Side-chain swaps in a nanobody against a Francisella helix-turn-helix protein

The target was a helix-turn-helix domain-containing protein from Francisella: MKSKTQMILEHLQRGDTLSTWEAIQLYKSTRLPAVVKVLSNRGYQIENISPSKNRFGVYRLIKSKNNQTQH

The starting binder was a 120-residue nanobody: QVKLQQSGGGLVQPGGSLRLSCAASESITGINIMGWYRQAPGNQRELVATITNGGDTNYADSVKGRFTISRDNAKNTVYLQMNNLEPGDTAVYYCNLLRFPSSSNVERYWGQGTQVTVSS

The predicted pose of the binder on its target:
């Protein structure tokens, strides 16, 4: 049984954008910004490309996990 | 409802350039994101570049510095200028329009795709 977080990660990994509204419709996830924060803390680079960020999100994955610290 | 008419693909040698065009059948001055995606055989679809109605752009890391997205609202058209092309850029390129009639709605439209092939 896949979590909503895992389903959302797989959606983004397919190369598709995901809006706040679509996360509710497709995955019953009313907390997409929180899911994105969880994924970002795990090292995924996710950008919000919304034309109106104060009203809704549109997220995309930049590909693979981000290196947190490199010297 | 909105038709996206793509043009400009083809075969090019490594190091060459192409310009892709995508014309929308309706005005693109409202709240929207236009962009380009690509998909090579055996790979997942990749977002290449986006541009908002306000002109803010985003690029995949793999194309930064080589590709430039722009829009001409008077012509309802978005462009992708692709320079210094590499074999890894070979894919079908799709134009995409996301319209946001409200904060709780999104409309998605896709062009038919244009093949870009980079090969000697």
């Amino acid at each position: 049984m896949k979590s909503k977080t895992q389903m959302i990660l797989e959606h983004l990994q397919r190369g598709d954008t995901l809006s706040t509204w679509e996360a509710i419709q497709l995955y019953k996830s009313t907390r997409l910004p929180a899911v994105v924060k969880v994924l970002s803390n795990r090292g995924y680079q996710i950008e919000n490309i919304s034309p109106s960020k104060n009203r809704f999100g549109v997220y995309r994955l930049i590909k693979s996990k981000n290196n947190q610290t490199q010297h | 409802q909105v038709k996206l008419q793509q043009s400009g693909g083809g075969l090019v040698q490594p190091g060459g350039s192409l310009r892709l065009s995508c014309a929308a059948s309706e005005s693109i001055t409202g709240i929207n994101i236009m962009g380009w995606y690509r998909q090579a055989p055996g790979n997942q679809r990749e977002l290449v570049a986006t541009i908002t109605n306000g002109g803010d752009t985003n690029y995949a890391d793999s194309v930064k510095g080589r590709f430039t997205i722009s829009r001409d609202n008077a012509k309802n058209t978005v462009y992708l200028q692709m320079n210094n092309l590499e074999p890894g850029d070979t894919a079908v390129y799709y134009c995409n329009l996301l319209r946001f009639p409200s904060s709780s709605n999104v409309e998605r439209y896709w062009g038919q795709g244009t093949q870009v092939t980079v090969s000697s």

At the site, CDR1, CDR2 and CDR3 surrounded a nonpolar patch of target residues, I49, P51, F56 and V58. CDR3 also reached target T17, W21 and E22, while the framework met target R14, D16 and R60. Numbering here is sequential along each chain, not by an antibody scheme.

Everything said about binding comes from computed structures and outcomes, none of them measured. Each mutant was built on the best design so far, the template, and compared with it. All swaps were in the binder.

1. The first mutant combined I to L at position 31 with F to G at position 100. Both old residues touched target P51, and F100 also lay against target F56 and V58. The pair was computed to be strongly unfavorable, with no reliable binding pose. Removing the ring may have left a hole over the patch, though neither swap was isolated.

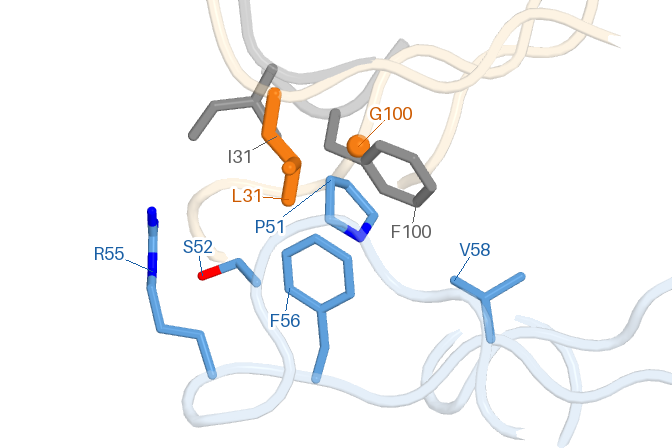
The swaps at 31 and 100, laid onto the template's pose near target P51, F56 and V58, with old side chains gray, new ones orange and target residues blue. The close-ups each come from a single predicted structure, whose polar contacts are dashed; the text counts only contacts that most of the models share.

2. Next came S to F at position 104, where serine rested against target W21. This swap was expected to enhance affinity, and the mutant became the template. F104 kept that contact and added a backbone hydrogen bond to the tryptophan. A broad ring probably suited the indole better than a small hydroxyl group did.

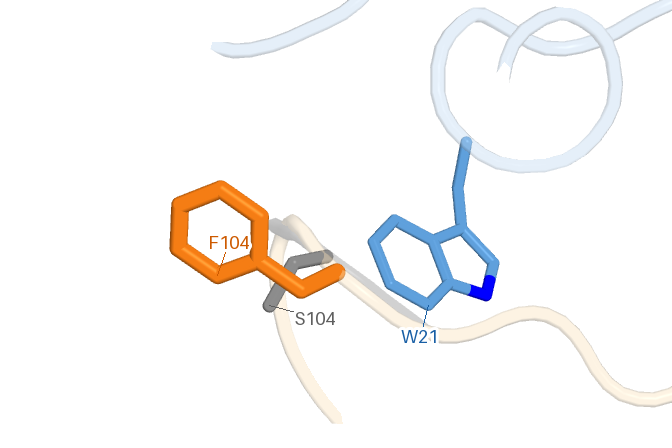
S to F at position 104, beside target W21.

3. S to E at position 103 was paired with F to D at position 104. S103 grazed target W21, R55 and F56, while F104 lay on target W21. Together they were computed to be unfavorable. E103 formed a salt bridge with target R55, and D104 retained the packing and backbone bond. The bridge apparently could not make up for replacing a ring with a short acid.

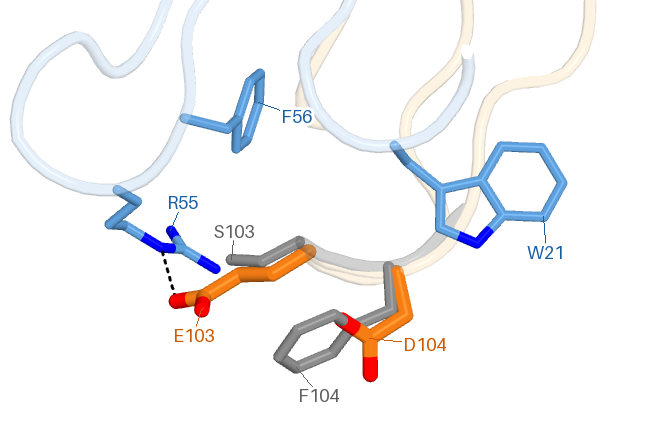
The swaps at 103 and 104, with target W21, R55 and F56.

4. This mutant carried G to V at position 54, S to P at 103, F to T at 104 and E to Q at 107. Of the old residues, only F104 had a firm contact, with target W21. Reduced affinity was expected. P103 met target R55 and F56, and T104 kept the tryptophan contacts, but binder F100 lost target P51. Proline may have reshaped the loop, or threonine covered the indole less well.

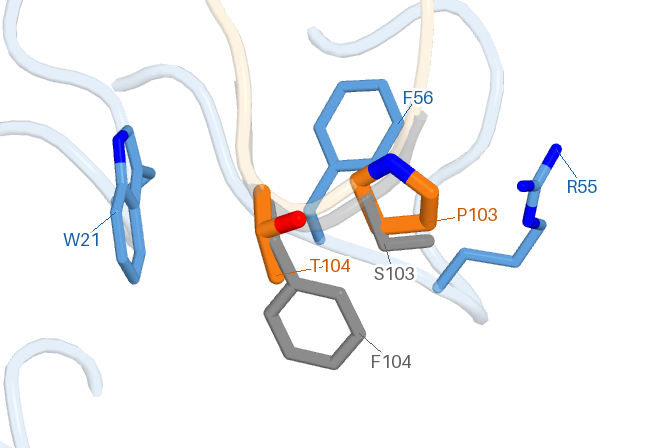
The swaps at 103 and 104, near target W21, R55 and F56.

5. N to S at position 58 came with F to T at position 100. In the template, N58 hydrogen-bonded to target E47 and R60 and touched target I49, while F100 covered the nonpolar patch. The computed effect was highly unfavorable, and the binder could not be placed with confidence. Both replacements were shorter and perhaps failed to reach their partners.

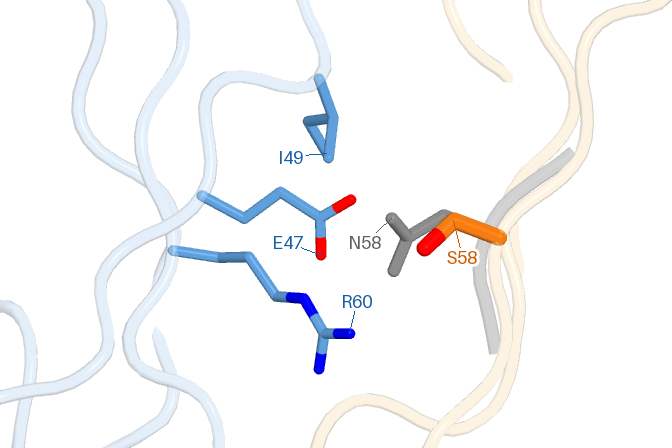
N to S at position 58, laid onto the template's pose by target E47, I49 and R60.

6. Four swaps followed: I to M at position 33, F to Y at 104, N to S at 105 and R to Y at 108. I33 sat on target I49, P51 and V58; F104 and, faintly, N105 touched target W21; and R108 hydrogen-bonded to target T17 and paired with target E22. The set was expected to reduce affinity sharply. No dependable pose emerged. Tyrosine cannot replace arginine's salt bridge, which was one plausible cause among several.

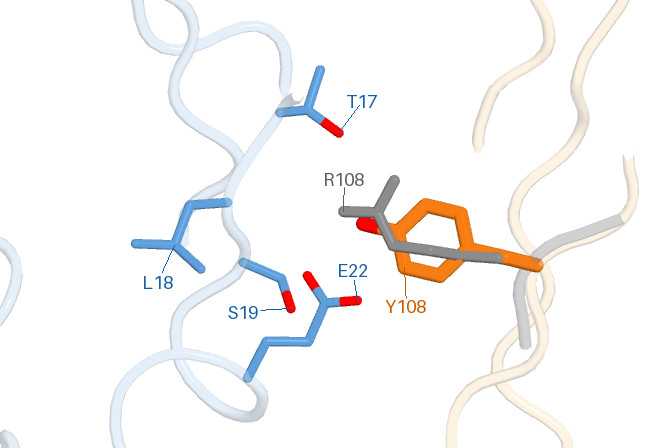
R to Y at position 108, laid onto the template's pose by target T17 and E22.

7. Here F to I at position 100 joined N to Q at position 105. F100 spanned target P51, F56 and V58, whereas N105 only brushed target W21. This was computed to be very unfavorable, leaving the pose uncertain. Branched isoleucine may have been a poor substitute for a flat ring, despite being nonpolar.

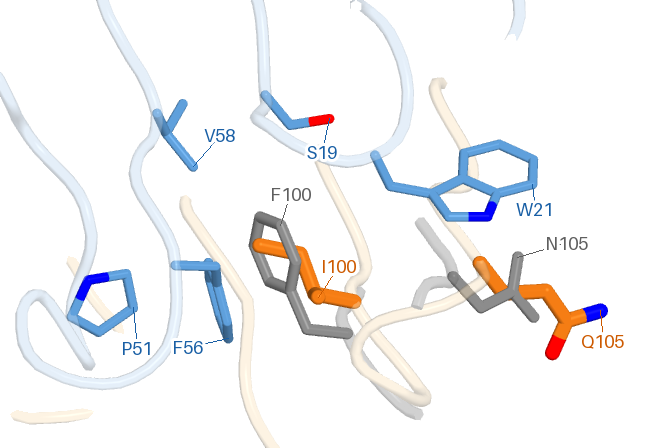
The swaps at 100 and 105, with target W21, P51, F56 and V58.

8. S to E at position 103 was then made alone, at the serine that skimmed target W21, R55 and F56. Expected affinity was essentially unchanged, and the template stayed. E103 touched target F56, this time without a salt bridge. That pointed to the swap at 104 as the likelier problem in mutant 3.

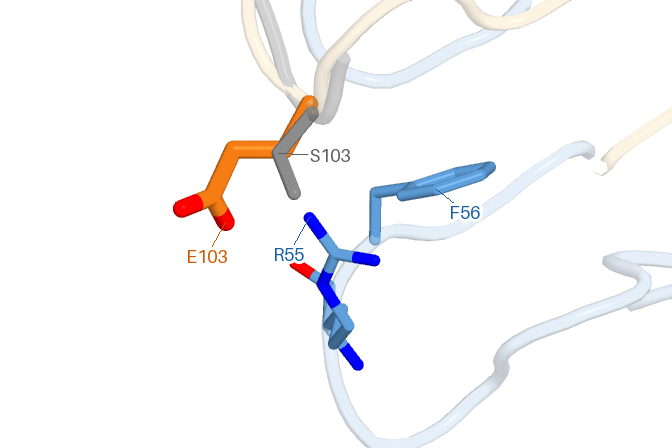
S to E at position 103, beside target R55 and F56.

9. The next mutant had N to S at position 32, N to T at 58, S to L at 103 and N to A at 105. N58 bonded to target E47 and R60, and the other three made only glancing contacts. The combination was computed to be favorable and became the template. L103 leaned on target R55, and binder I31 gained target F56. T58 kept target I49 but lacked both hydrogen bonds, and binder T50 eased off that isoleucine. Added nonpolar packing may have outweighed the losses, though no single swap could be credited.

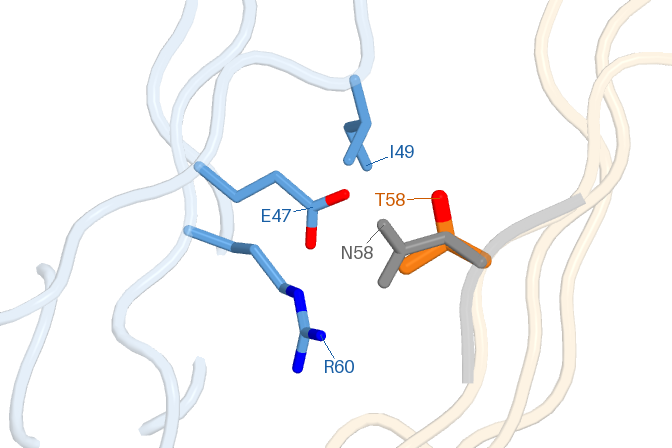
N to T at position 58, with target E47, I49 and R60.

10. T to K at position 52 was combined with T to Y at 58, A to L at 105 and R to Y at 108. The threonines touched target P51 and I49 respectively, A105 grazed target W21, and R108 held target T17 and E22. A large reduction in affinity was expected. There was no trustworthy pose, possibly because larger residues crowded the patch or the salt bridge was gone.

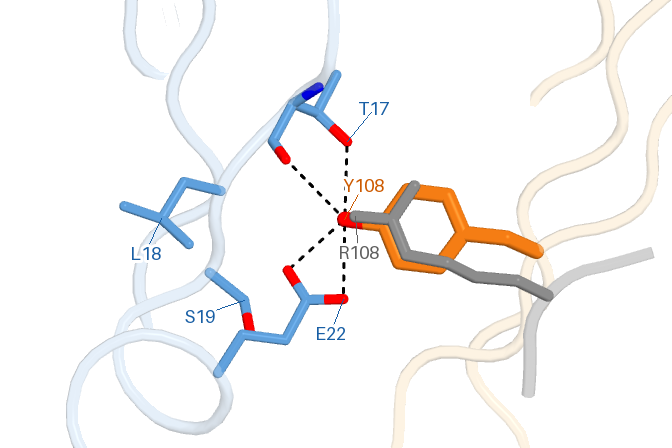
R to Y at position 108, near target T17 and E22.

11. Then came T to W at position 52, L to W at 103, A to L at 105 and R to H at 108. The old target partners were, in order, P51, R55, W21 (lightly), and T17 with E22. These swaps were computed to be strongly unfavorable, and no clear pose was found. Two tryptophans may have been too bulky, and histidine, shorter and mostly neutral, was unlikely to do arginine's job.

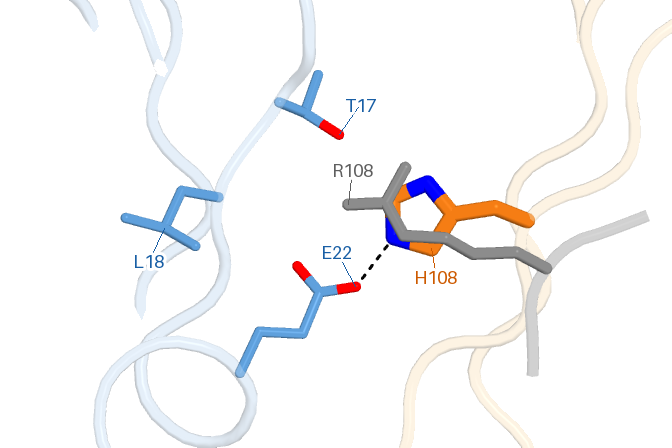
R to H at position 108, near target T17 and E22.

12. I to P at position 31 accompanied Y to G at position 59. I31 touched target P51 and F56, and Y59 made a backbone hydrogen bond to target R60. The pair was expected to enhance affinity and was carried forward. P31 kept only target P51, G59 kept the backbone bond, and binder T58 gained hydrogen bonds to target E47 and R60. Glycine may have let its neighbor settle, but its effect was not separated from proline's.

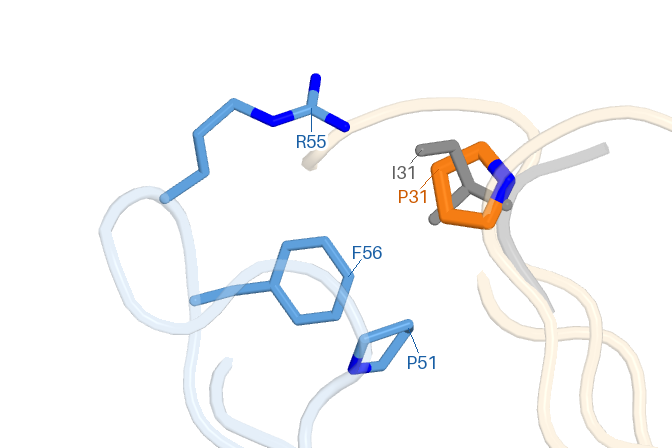
I to P at position 31, with target P51, R55 and F56.

13. This mutant brought T to I at position 50, T to Y at 52, G to W at 59 and V to K at 106. T50 brushed target I49, T52 met target P51, G59 bonded to target R60, and V106 lay against target W21 and E22. The computed outcome was very unfavorable, without a credible pose. Three enlarged CDR2 residues may have blocked close approach, whatever lysine offered the target's glutamate.

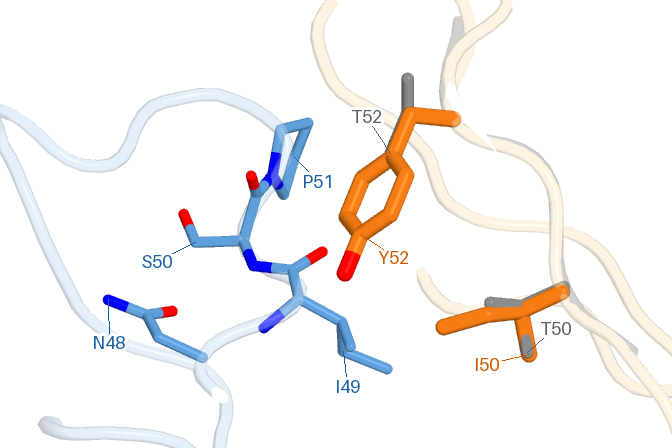
The swaps at 50 and 52, laid onto the template's pose by target I49 and P51.

14. P to T at position 31 and T to S at position 50 changed one residue resting on target P51 and another just reaching target I49. They were expected to reduce affinity. T31 added target F56, but binder T58 lost its bond to target R60, and binder V106 lost target W21. Those distant losses suggested a small shift of the whole binder.

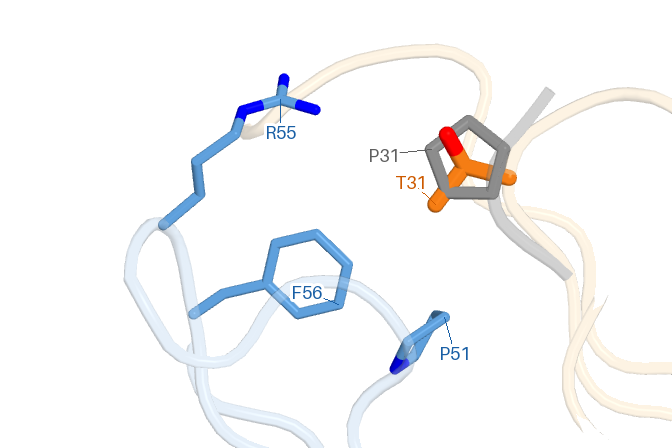
P to T at position 31, with target P51, R55 and F56.

15. Next were N to S at position 53, L to V at 98, F to L at 100 and A to S at 105. F100 covered target P51, F56 and V58, while the others scarcely met the target. The mutant was computed to be highly unfavorable, and its placement was unreliable. The missing ring was the natural suspect, although four things had changed.

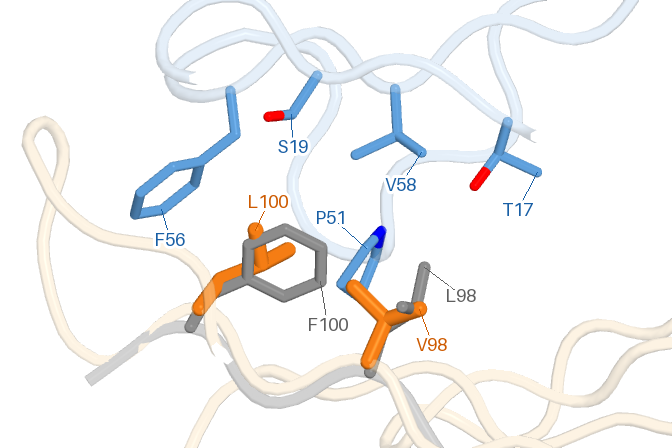
The swaps at 98 and 100, with target T17, P51, F56 and V58.

16. E to Q at position 107 altered a residue with no lasting target contact. Computed affinity stayed about level, and the swap was not kept. Q107 likewise found no partner, though binder Q44 picked up target R14. The charge at 107 seemed to matter little.

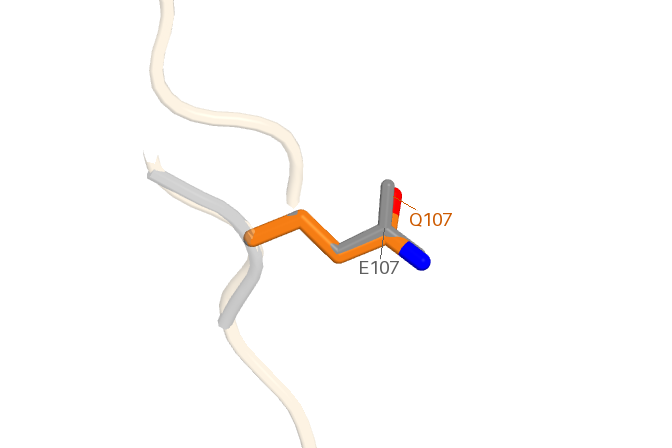
E to Q at position 107, with no target residue close enough to draw.

17. T to S at position 50 came with G to Q at 59, F to M at 100 and L to G at 103. T50 grazed target I49, G59 bonded to target R60, F100 covered the patch, and L103 touched target R55. Greatly reduced affinity was expected, and no convincing pose remained. Flexible methionine and glycine may have loosened CDR3's hold.

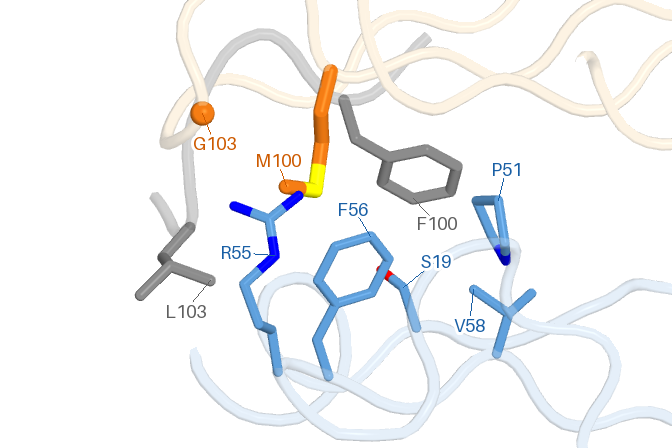
The swaps at 100 and 103, laid onto the template's pose by target P51, R55, F56 and V58.

18. Another mutant combined P to D at position 31, T to L at 58, F to T at 104 and V to P at 106. P31 touched target P51, T58 bonded to target E47 and R60, and F104 and V106 shared target W21. It was computed to be strongly unfavorable, with its pose unresolved. Leucine's lack of a hydroxyl, a charge beside the patch or poorer cover for the tryptophan could each have contributed.

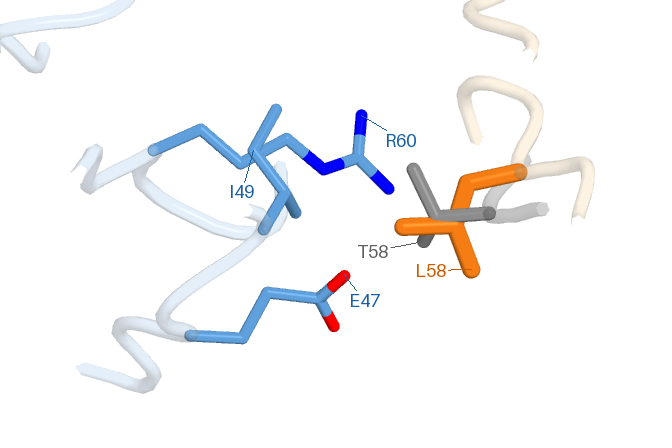
T to L at position 58, with target E47, I49 and R60.

19. F to L at position 100 was made alone, replacing the ring that lay on target P51, F56 and V58. This one swap was expected to reduce affinity greatly. L100 kept the first two contacts but lost target V58, which binder L98 now touched. Leucine apparently could not span the patch as phenylalanine did.

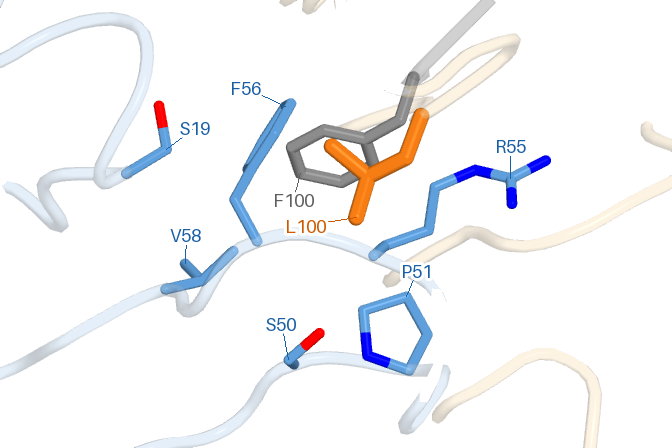
F to L at position 100, with target P51, F56 and V58.

The best design was mutant 12, computed to be far more favorable than the start. It carried P31, S32, T58, G59, L103, F104 and A105: QVKLQQSGGGLVQPGGSLRLSCAASESITGPSIMGWYRQAPGNQRELVATITNGGDTTGADSVKGRFTISRDNAKNTVYLQMNNLEPGDTAVYYCNLLRFPSLFAVERYWGQGTQVTVSS

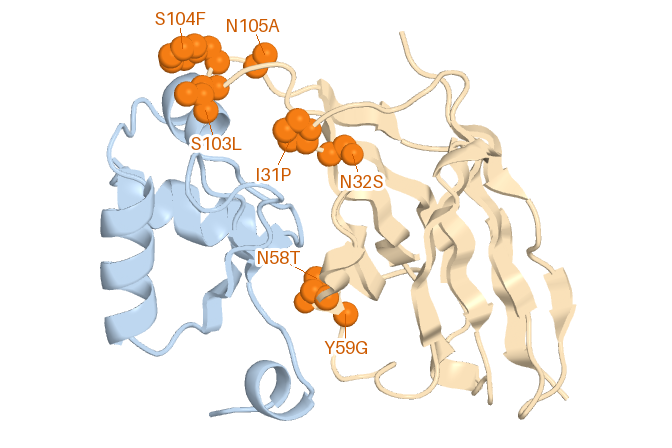
The final complex, with the target pale blue, the binder pale orange and side chains that differ from the start as orange spheres.

So what did this target want? Most clearly, the predictions favored phenylalanine at binder position 100, across target P51, F56 and V58. Every mutant lacking it fared far worse, although only leucine was tested alone. They also favored phenylalanine at 104 against target W21. Around those rings, nonpolar P31, I33, L103 and V106 supplied further packing in the model.

At the polar edges, the favored design used R108 to hold target T17 and E22, T58 to bond with target E47 and R60, and framework R45 to pair with target D16. Position 59 bonded through its backbone and needed no side chain for that, while 103 and 107 each tolerated a change of charge.

The predictions argued against giving up either ring. Less firmly, since those swaps always came in groups, they also argued against replacing R108 or putting bulky residues at 50, 52 and 58.